Student: The target is an IreB family regulatory phosphoprotein from Tumebacillus: MSNLDKTMIFRLDQESELLNEIITSVVPALREQGYDAARQLAGFIVTGESNYITSANNARATMAKMDRLLAVEQILNDYFKLKGL

The starting antibody Fv, numbered sequentially along each chain, is: VH: QVQLPESGPRLVKPSETLSLTCSVSGESISNSSYSWTWIRQHPGKGLEWIGNIYYDGFTFYSPSLKTRLTISIDTSKNQFYLRLNSATAADTAVYYCARPKLLVLPLPSLPPMEVVWGQGTTVTVSS VL: DIVMTQSPLSLPVTPGEPASISCRSSQSVYNEDVGSRLDWYLQKPGQSPQLLIYLVSNRASGVPDRFSGSGSGTYFTLKISRVEAEDVGVYYCMQSLKGLYTFGQGTKVEIK

Predicted starting complex, target first:
């Protein structure tokens, strides 16, 4: 495994853990308030507008930690792996 | 076009488990825009919310039923289920499944809210 | 727990006349994102319930404009400007704050 491959794997592992932490706290908060979690998260990722995220349970502050580009990259890579790409 | 027929035994003995199935037709139960809901109505009385489930198995339960209650989902069968352990006569009711549309923020662009209901099934808990 | 109390519990009406139903919550149902989490349902005789009004004042799809909702704080009102025979049934208010749902005891509307 090349040094580039090891660096890529480490970065993906760290971002996957952060993304999972944010989603596991924010998704329940959105659902508790009766919102479409995937729609709201997608709206935030695309626009950066915090009003897509509920103010409940400090969810906006939690989402502010997200690097939106890296989060999208992780989601796409997970989807590619699911499809055997 | 979307239909939510409820099914299961209409008579349950005291202390046994009340079990119902909601079969979803006309759409996928995996749609993330909805939650999947059980509601009941006691004879001659009002509506009582039981709980919700999401396509990934995440649940919210009524606090008064939580200790006896399990709601589960099988996306491959397009169904979700109600189990209520230790049934008593107080559990006699008409049971409805429902599909509320989830809210979308920010509000000014929110599409009209909708809720789809099943026709209801009567369950009697009696010796 | 939030208790929802409706008044009156029985409402005989004359077709063509207005009707009003009130709903009081034991505590605020206000949410910072959407306002008061207060909905109204109608259950016509022999039918499943149907959503009429959501978030205090918004009519659900297909609901006639003779139905209107208002209120704030802990006191909310459903009004029917001109009652029609098809409006008979049991009306429920419901709160949905923090993913917990509580119905009022219902108001039976019938033709006198």
């Amino acid at each position: 495994m090349s040094n580039l491959d090891k660096t890529m794997i480490f970065r993906l592992d760290q971002e996957s853990e952060l993304l999972n932490e944010i989603i596991t706290s924010v998704v329940p908060a959105l659902r508790e308030q009766g919102y479409d979690a995937a729609r709201q998260l997608a709206g935030f990722i695309v626009t950066g507008e915090s009003n897509y995220i509920t103010s409940a349970n400090n969810a906006r502050a939690t989402m502010a930690k997200m690097d939106r580009l890296l989060a999208v990259e992780q989601i796409l890579n997970d989807y590619f792996k699911l499809k055997g790409l | 076009q979307v239909q939510l027929p409820e099914s299961g035994p209409r008579l349950v003995k005291p202390s046994e488990t009340l079990s119902l199935t909601c079969s979803v037709s006309g759409e996928s139960i995996s749609n993330s825009s909805y939650s999947w809901t059980w509601i009941r109505q006691h004879p001659g009385k009002g509506l009582e919310w039981i709980g919700n489930i999401y396509y990934d198995g995440f649940t919210f339960y009524s606090p008064s039923l939580k200790t006896r209650l399990t709601i589960s989902i099988d996306t491959s069968k397009n169904q979700f289920y109600l189990r209520l352990n230790s049934a008593t006569a107080a559990d006699t009711a008409v049971y409805y499944c429902a599909r509320p549309k989830l809210l979308v923020l920010p509000l000014p662009s929110l599409p009209p809210m909708e809720v789809v209901w099943g026709q209801g099934t009567t369950v009697t808990v009696s010796s | 727990d939030i208790v929802m109390t409706q008044s009156p519990l029985s409402l005989p009406v004359t077709p063509g006349e207005p009707a009003s139903i009130s709903c009081r919550s034991s505590q605020s149902v206000y949410n910072e994102d959407v306002g008061s989490r207060l909905d109204w349902y109608l259950q016509k005789p022999g039918q499943s319930p149907q959503l009429l009004i959501y978030l205090v004042s918004n009519r659900a799809s297909g609901v006639p404009d003779r139905f209107s909702g208002s209120g704030s704080g802990t006191y909310f009102t459903l009004k029917i400007s001109r009652v029609e025979a098809e409006d008979v049934g049991v009306y429920y208010c419901m709160q949905s704050l923090k993913g917990l749902y509580t119905f009022g005891q219902g108001t039976k509307v019938e033709i006198k």

Tutor: All structures and binding effects here are predictions, not measurements.

Student: Do heavy-chain Y54W and L105E with light-chain D33Y and G99R strengthen the hold on the target?

Tutor: No, predicted binding gets much weaker. No reliable pose emerges, so blame cannot be assigned. In the baseline, light-chain Asp33 hydrogen-bonds to target Tyr35, Thr54 and Ser55 and pairs with Arg60, a salt bridge tyrosine cannot make.

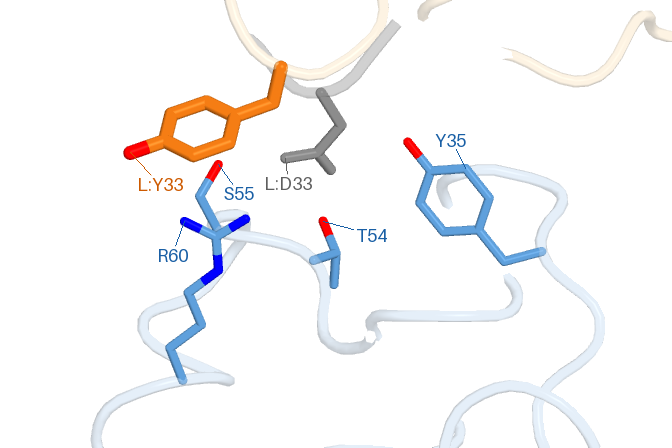
Light-chain D33Y, overlaid on the earlier pose near target Tyr35, Thr54, Ser55 and Arg60, with the old side chain gray, the new orange and the target blue. Each close-up shows one of several predicted models, with close polar atoms joined by dashes; the text counts only contacts that most of the models share.

Student: Are heavy-chain L102R and L107S harmful or helpful?

Tutor: Helpful, the prediction suggests, and they join the baseline. In CDR-H3, Leu102 rests against target Gly34, Tyr35 and Asp36, whereas arginine hydrogen-bonds to the Tyr35 backbone. Positive charge may suit the neighborhood of Asp36. However, hydrogen bonds elsewhere disappear, and Ser107 could contribute without touching the target.

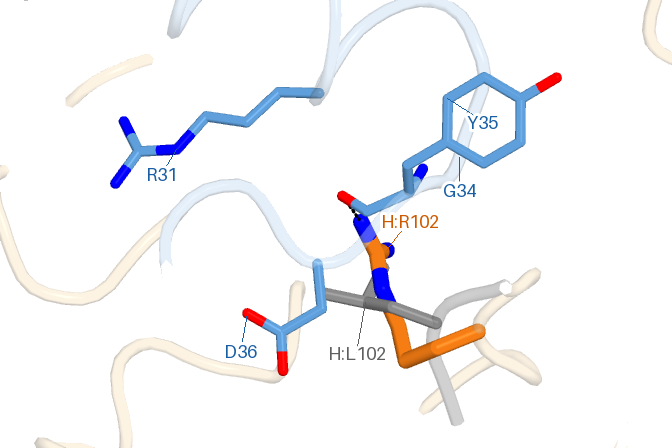
Heavy-chain L102R near target Gly34, Tyr35 and Asp36.

Student: Predict the consequence of heavy-chain S33D and F58G.

Tutor: Probably weaker engagement. Ser33 loses its hydrogen bond to target Asp36, which an aspartate would tend to repel. Glycine also removes the ring that Phe58 lays against target Pro28.

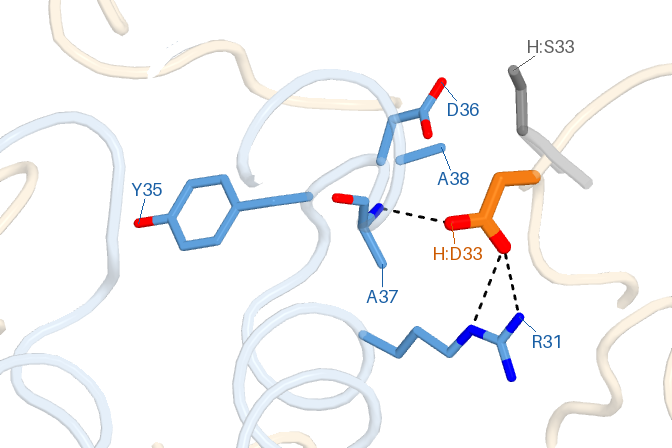
Heavy-chain S33D near target Asp36.

Student: Would heavy-chain L105W with light-chain G99R be expected to raise or lower binding?

Tutor: Lower it sharply, most likely. Tryptophan keeps leucine's packing on target Tyr35 and Tyr52 and reaches Asn51. But Arg99 lacks glycine's backbone hydrogen bond to target Glu32, and light-chain Asp33 lets go of target Ser55. The added bulk may disturb the fit.

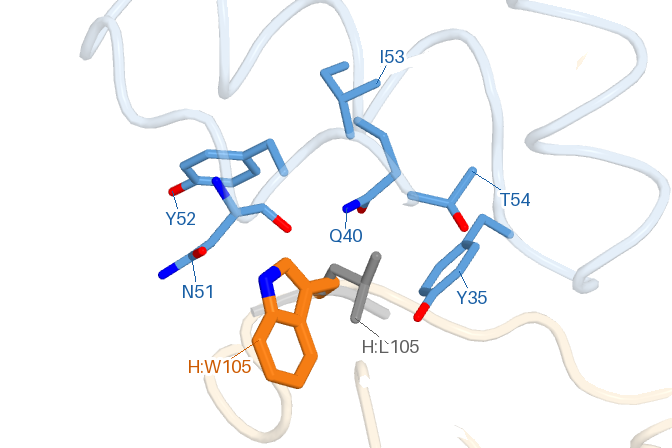
Heavy-chain L105W near target Tyr35, Asn51 and Tyr52.

Student: Do heavy-chain R102D and L103Y strengthen the hold?

Tutor: No, modelled binding falls steeply, with no trustworthy placement. Aspartate brings negative charge toward target Asp36, while tyrosine may crowd the spot where Leu103 lies against target Tyr35.

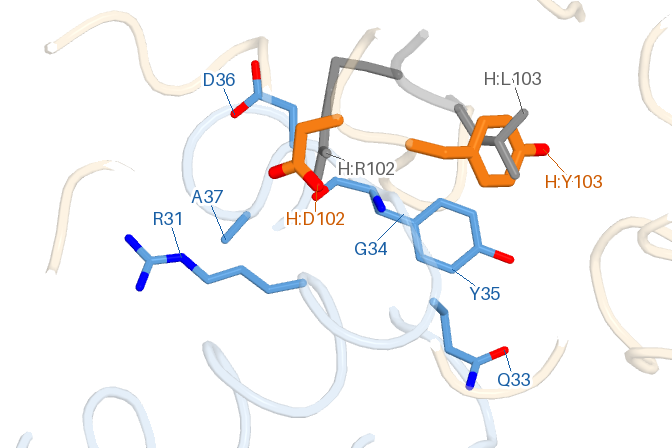
Heavy-chain R102D and L103Y, overlaid on the earlier pose near target Gly34, Tyr35 and Asp36.

Student: Are heavy-chain F58V and F60Y harmful or helpful?

Tutor: Harmful, by prediction. These CDR-H2 phenylalanines cover target Pro28, Arg31 and Glu32, but their replacements only graze that helix. Valine may be too short, and tyrosine's hydroxyl may shift the ring.

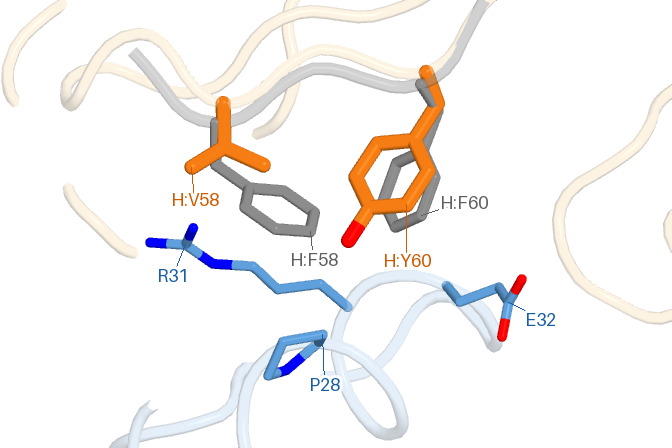
Heavy-chain F58V and F60Y near target Pro28, Arg31 and Glu32.

Student: Predict the consequence of heavy-chain D56E, L103R and L105F with light-chain G99A.

Tutor: Probably much weaker engagement. Each position keeps its contacts, including the salt bridge from position 56 to target Arg31, and some add more. Yet heavy-chain Ser33, Tyr54 and Phe58 lose theirs, and heavy-chain Arg102 approaches the like-charged target Arg31. Local gains seem to come at the neighbors' expense.

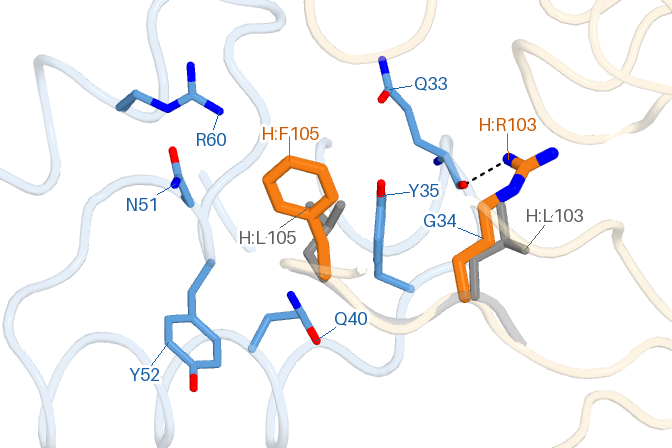
Heavy-chain L103R and L105F near target Gln33, Gly34, Tyr35 and Tyr52.

Student: Would heavy-chain R102K and M113L be expected to raise or lower binding?

Tutor: Raise it, most likely, so both enter the baseline. Lysine trades arginine's backbone hydrogen bond for packing on target Tyr35 and Asp36, keeping the positive charge. Light-chain Arg37 gains a hydrogen bond to target Tyr35. Position 113 has no lasting target contact, but may share the credit.

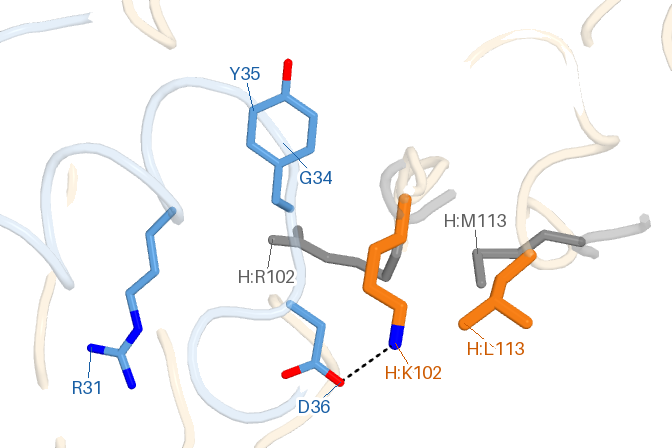
Heavy-chain R102K and M113L, with target Gly34, Tyr35 and Asp36.

Student: Do heavy-chain D56N and F58Y strengthen the hold?

Tutor: No, computed binding is far weaker. Neutral asparagine forfeits the salt bridge to target Arg31, and the ring at 58 moves from target Pro28 to Arg31. The whole pose shifts, suggesting that the original pair helps position the antibody.

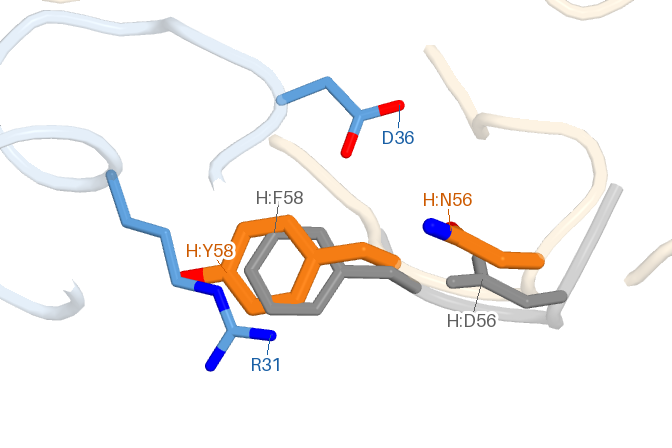
Heavy-chain D56N and F58Y near target Arg31 and Asp36, with the old binder overlaid on the new pose.

Student: Are light-chain D33N and G99P harmful or helpful?

Tutor: Very harmful, the prediction says, and the pose becomes uncertain. Asparagine lacks the charge that pairs with target Arg60. Proline restricts the backbone and has no amide hydrogen, which could spoil the bond between Gly99 and target Glu32.

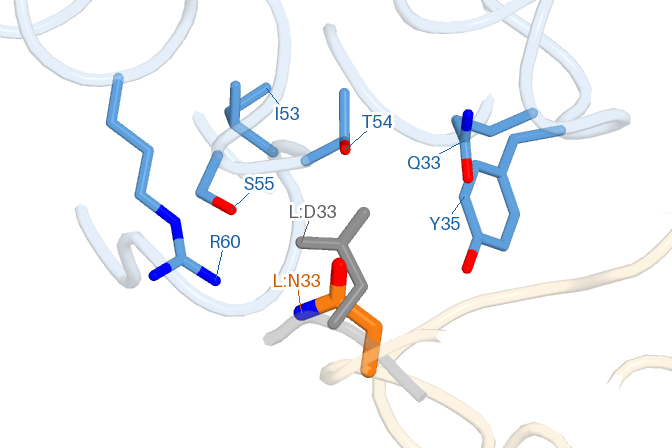
Light-chain D33N near target Thr54, Ser55 and Arg60.

Student: Predict the consequence of heavy-chain P106D with light-chain E32Y.

Tutor: Probably far weaker engagement. Pro106 packs against target Asn51 and Tyr52, while aspartate retains only Tyr52, and heavy-chain Lys102 leaves target Asp36. Light-chain position 32 just brushes target Ser55 either way. These modest losses hardly explain the drop, though proline may also brace CDR-H3.

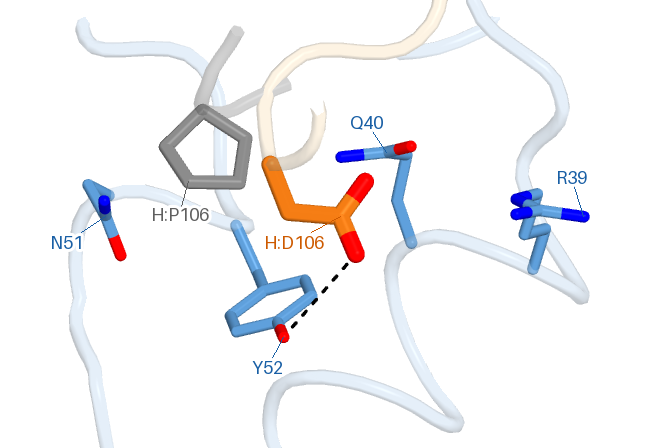
Heavy-chain P106D near target Asn51 and Tyr52.

Student: Would heavy-chain L105N with light-chain D33E be expected to raise or lower binding?

Tutor: Lower it, most likely. Asparagine gains a hydrogen bond to the target Asn51 backbone but stops packing on Tyr52. Glutamate keeps aspartate's hydrogen bonds yet loses the salt bridge to target Arg60, so length may matter as well as charge.

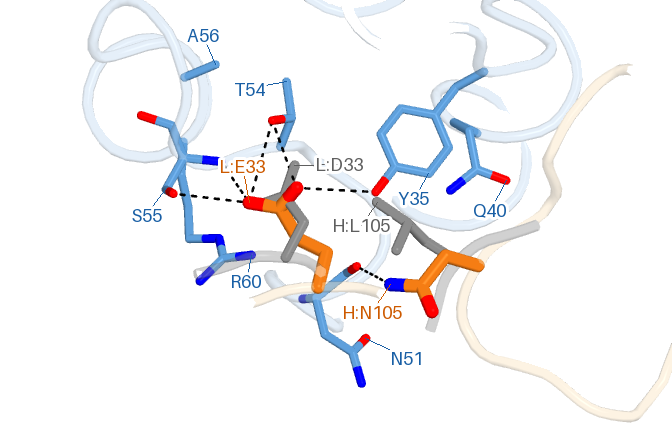
Heavy-chain L105N and light-chain D33E near target Tyr35, Asn51, Ser55 and Arg60.

Student: Do heavy-chain Y54F, F58Y, K102R and L103P strengthen the hold?

Tutor: No, predicted binding drops sharply, without a dependable pose. Leu103 bonds backbone to backbone with target Gly34, and proline could disrupt that arrangement. It remains just one suspect among the changes.

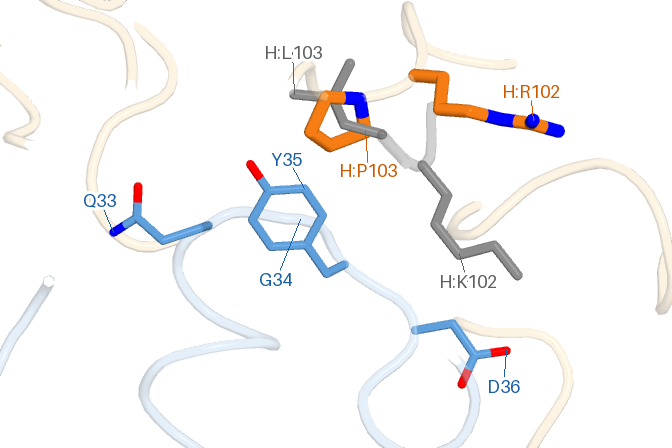
Heavy-chain K102R and L103P near target Gly34, Tyr35 and Asp36.

Student: Are heavy-chain Y54F and K102T harmful or helpful?

Tutor: Harmful, in the model. Phenylalanine still lies against target Arg31, and threonine against Tyr35 and Asp36. However, light-chain Asp33 and Arg37 lose their hydrogen bonds to target Tyr35. Removing the hydroxyl or the charge may have indirect effects.

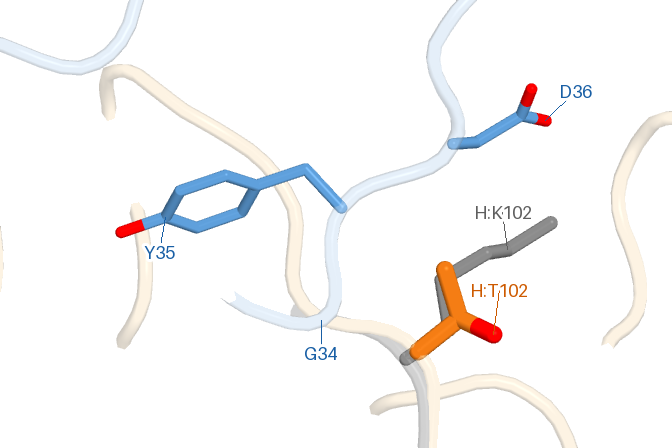
Heavy-chain K102T near target Gly34, Tyr35 and Asp36.

Student: Predict the consequence of heavy-chain P111G with light-chain V29I, N31D and L100R.

Tutor: Probably stronger engagement, and this becomes the baseline. The contacts don't explain why. Asp31 gives up asparagine's hydrogen bond to target Gln33, the other changed positions have no persistent target contact, and a little is lost elsewhere. Altered loop shape is one possibility.

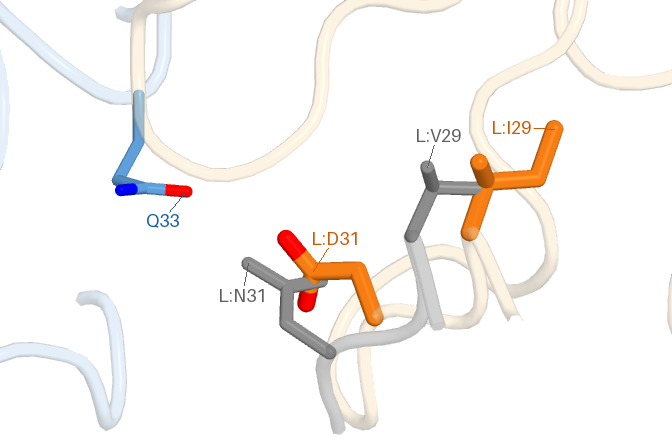
Light-chain N31D and V29I, with target Gln33.

Student: Would heavy-chain Y54S, L105Y and P106G with light-chain R37L be expected to raise or lower binding?

Tutor: Lower it greatly, most likely, and no convincing pose remains. Serine removes the ring against target Arg31, and the changes at 105 and 106 remodel the surface meeting target Tyr52. Leucine cannot reproduce Arg37's hydrogen bonds to target Gln33 and Tyr35.

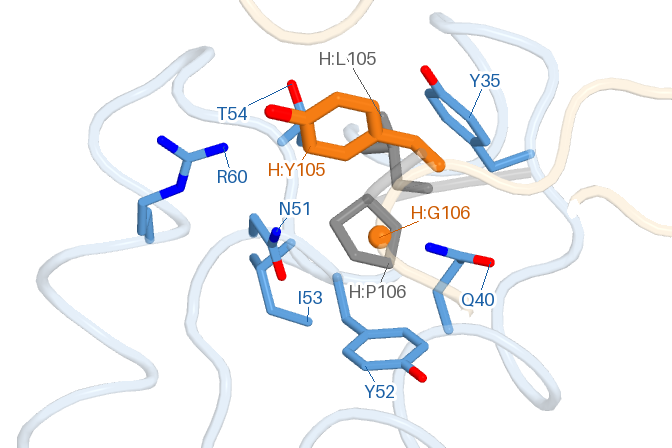
Heavy-chain L105Y and P106G near target Tyr35, Asn51 and Tyr52.

Student: Do heavy-chain Y54R and K102R strengthen the hold?

Tutor: No, computed binding is much weaker, and the pose is unresolved. Arg102 appears in an earlier baseline, so suspicion leans toward Arg54, which replaces a ring against target Arg31 with a like charge. This step does not separate the two.

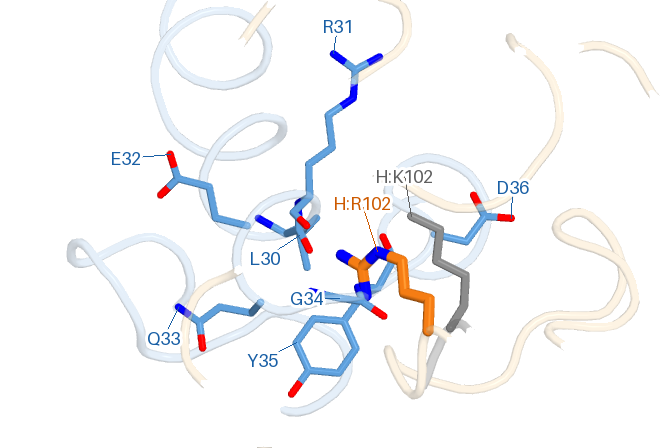
Heavy-chain K102R, overlaid on the earlier pose near target Arg31, Tyr35 and Asp36.

Student: Which design is best overall?

Tutor: The one carrying heavy-chain L102K, L107S, P111G and M113L with light-chain V29I, N31D and L100R. It is predicted to bind far better than the start, with moderate confidence in its interface: VH: QVQLPESGPRLVKPSETLSLTCSVSGESISNSSYSWTWIRQHPGKGLEWIGNIYYDGFTFYSPSLKTRLTISIDTSKNQFYLRLNSATAADTAVYYCARPKKLVLPSPSLGPLEVVWGQGTTVTVSS VL: DIVMTQSPLSLPVTPGEPASISCRSSQSIYDEDVGSRLDWYLQKPGQSPQLLIYLVSNRASGVPDRFSGSGSGTYFTLKISRVEAEDVGVYYCMQSLKGRYTFGQGTKVEIK

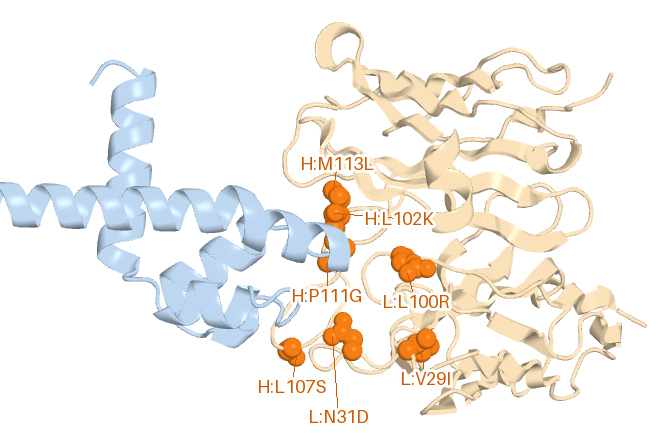
The final complex, with the target pale blue, the binder pale orange and side chains differing from the start as orange spheres.

Student: What does this target want from a binder?

Tutor: The predictions favor surrounding target Tyr35 with heavy-chain Lys102, Leu103 and Leu105 and light-chain Val34 and Arg37. Position 102 seems to prefer a long, positive side chain, and 103 and 105 moderate hydrophobic ones, with heavy-chain Pro106 against target Asn51 and Tyr52.

They also favor aspartates at heavy-chain 56 and light-chain 33, paired with target Arg31 and Arg60 respectively. Heavy-chain Tyr54, Phe58 and Phe60 supply rings along the target helix from Pro28 to Glu32. Small residues appear to suit heavy-chain 33, where serine bonds to target Asp36, and light-chain 99, where glycine meets the target Glu32 backbone.

They disfavor acids facing target Asp36, added positive charge facing Arg31, neutralizing either aspartate, and extra bulk or new prolines at backbone contacts. Since changes always come in groups, each preference is an inference.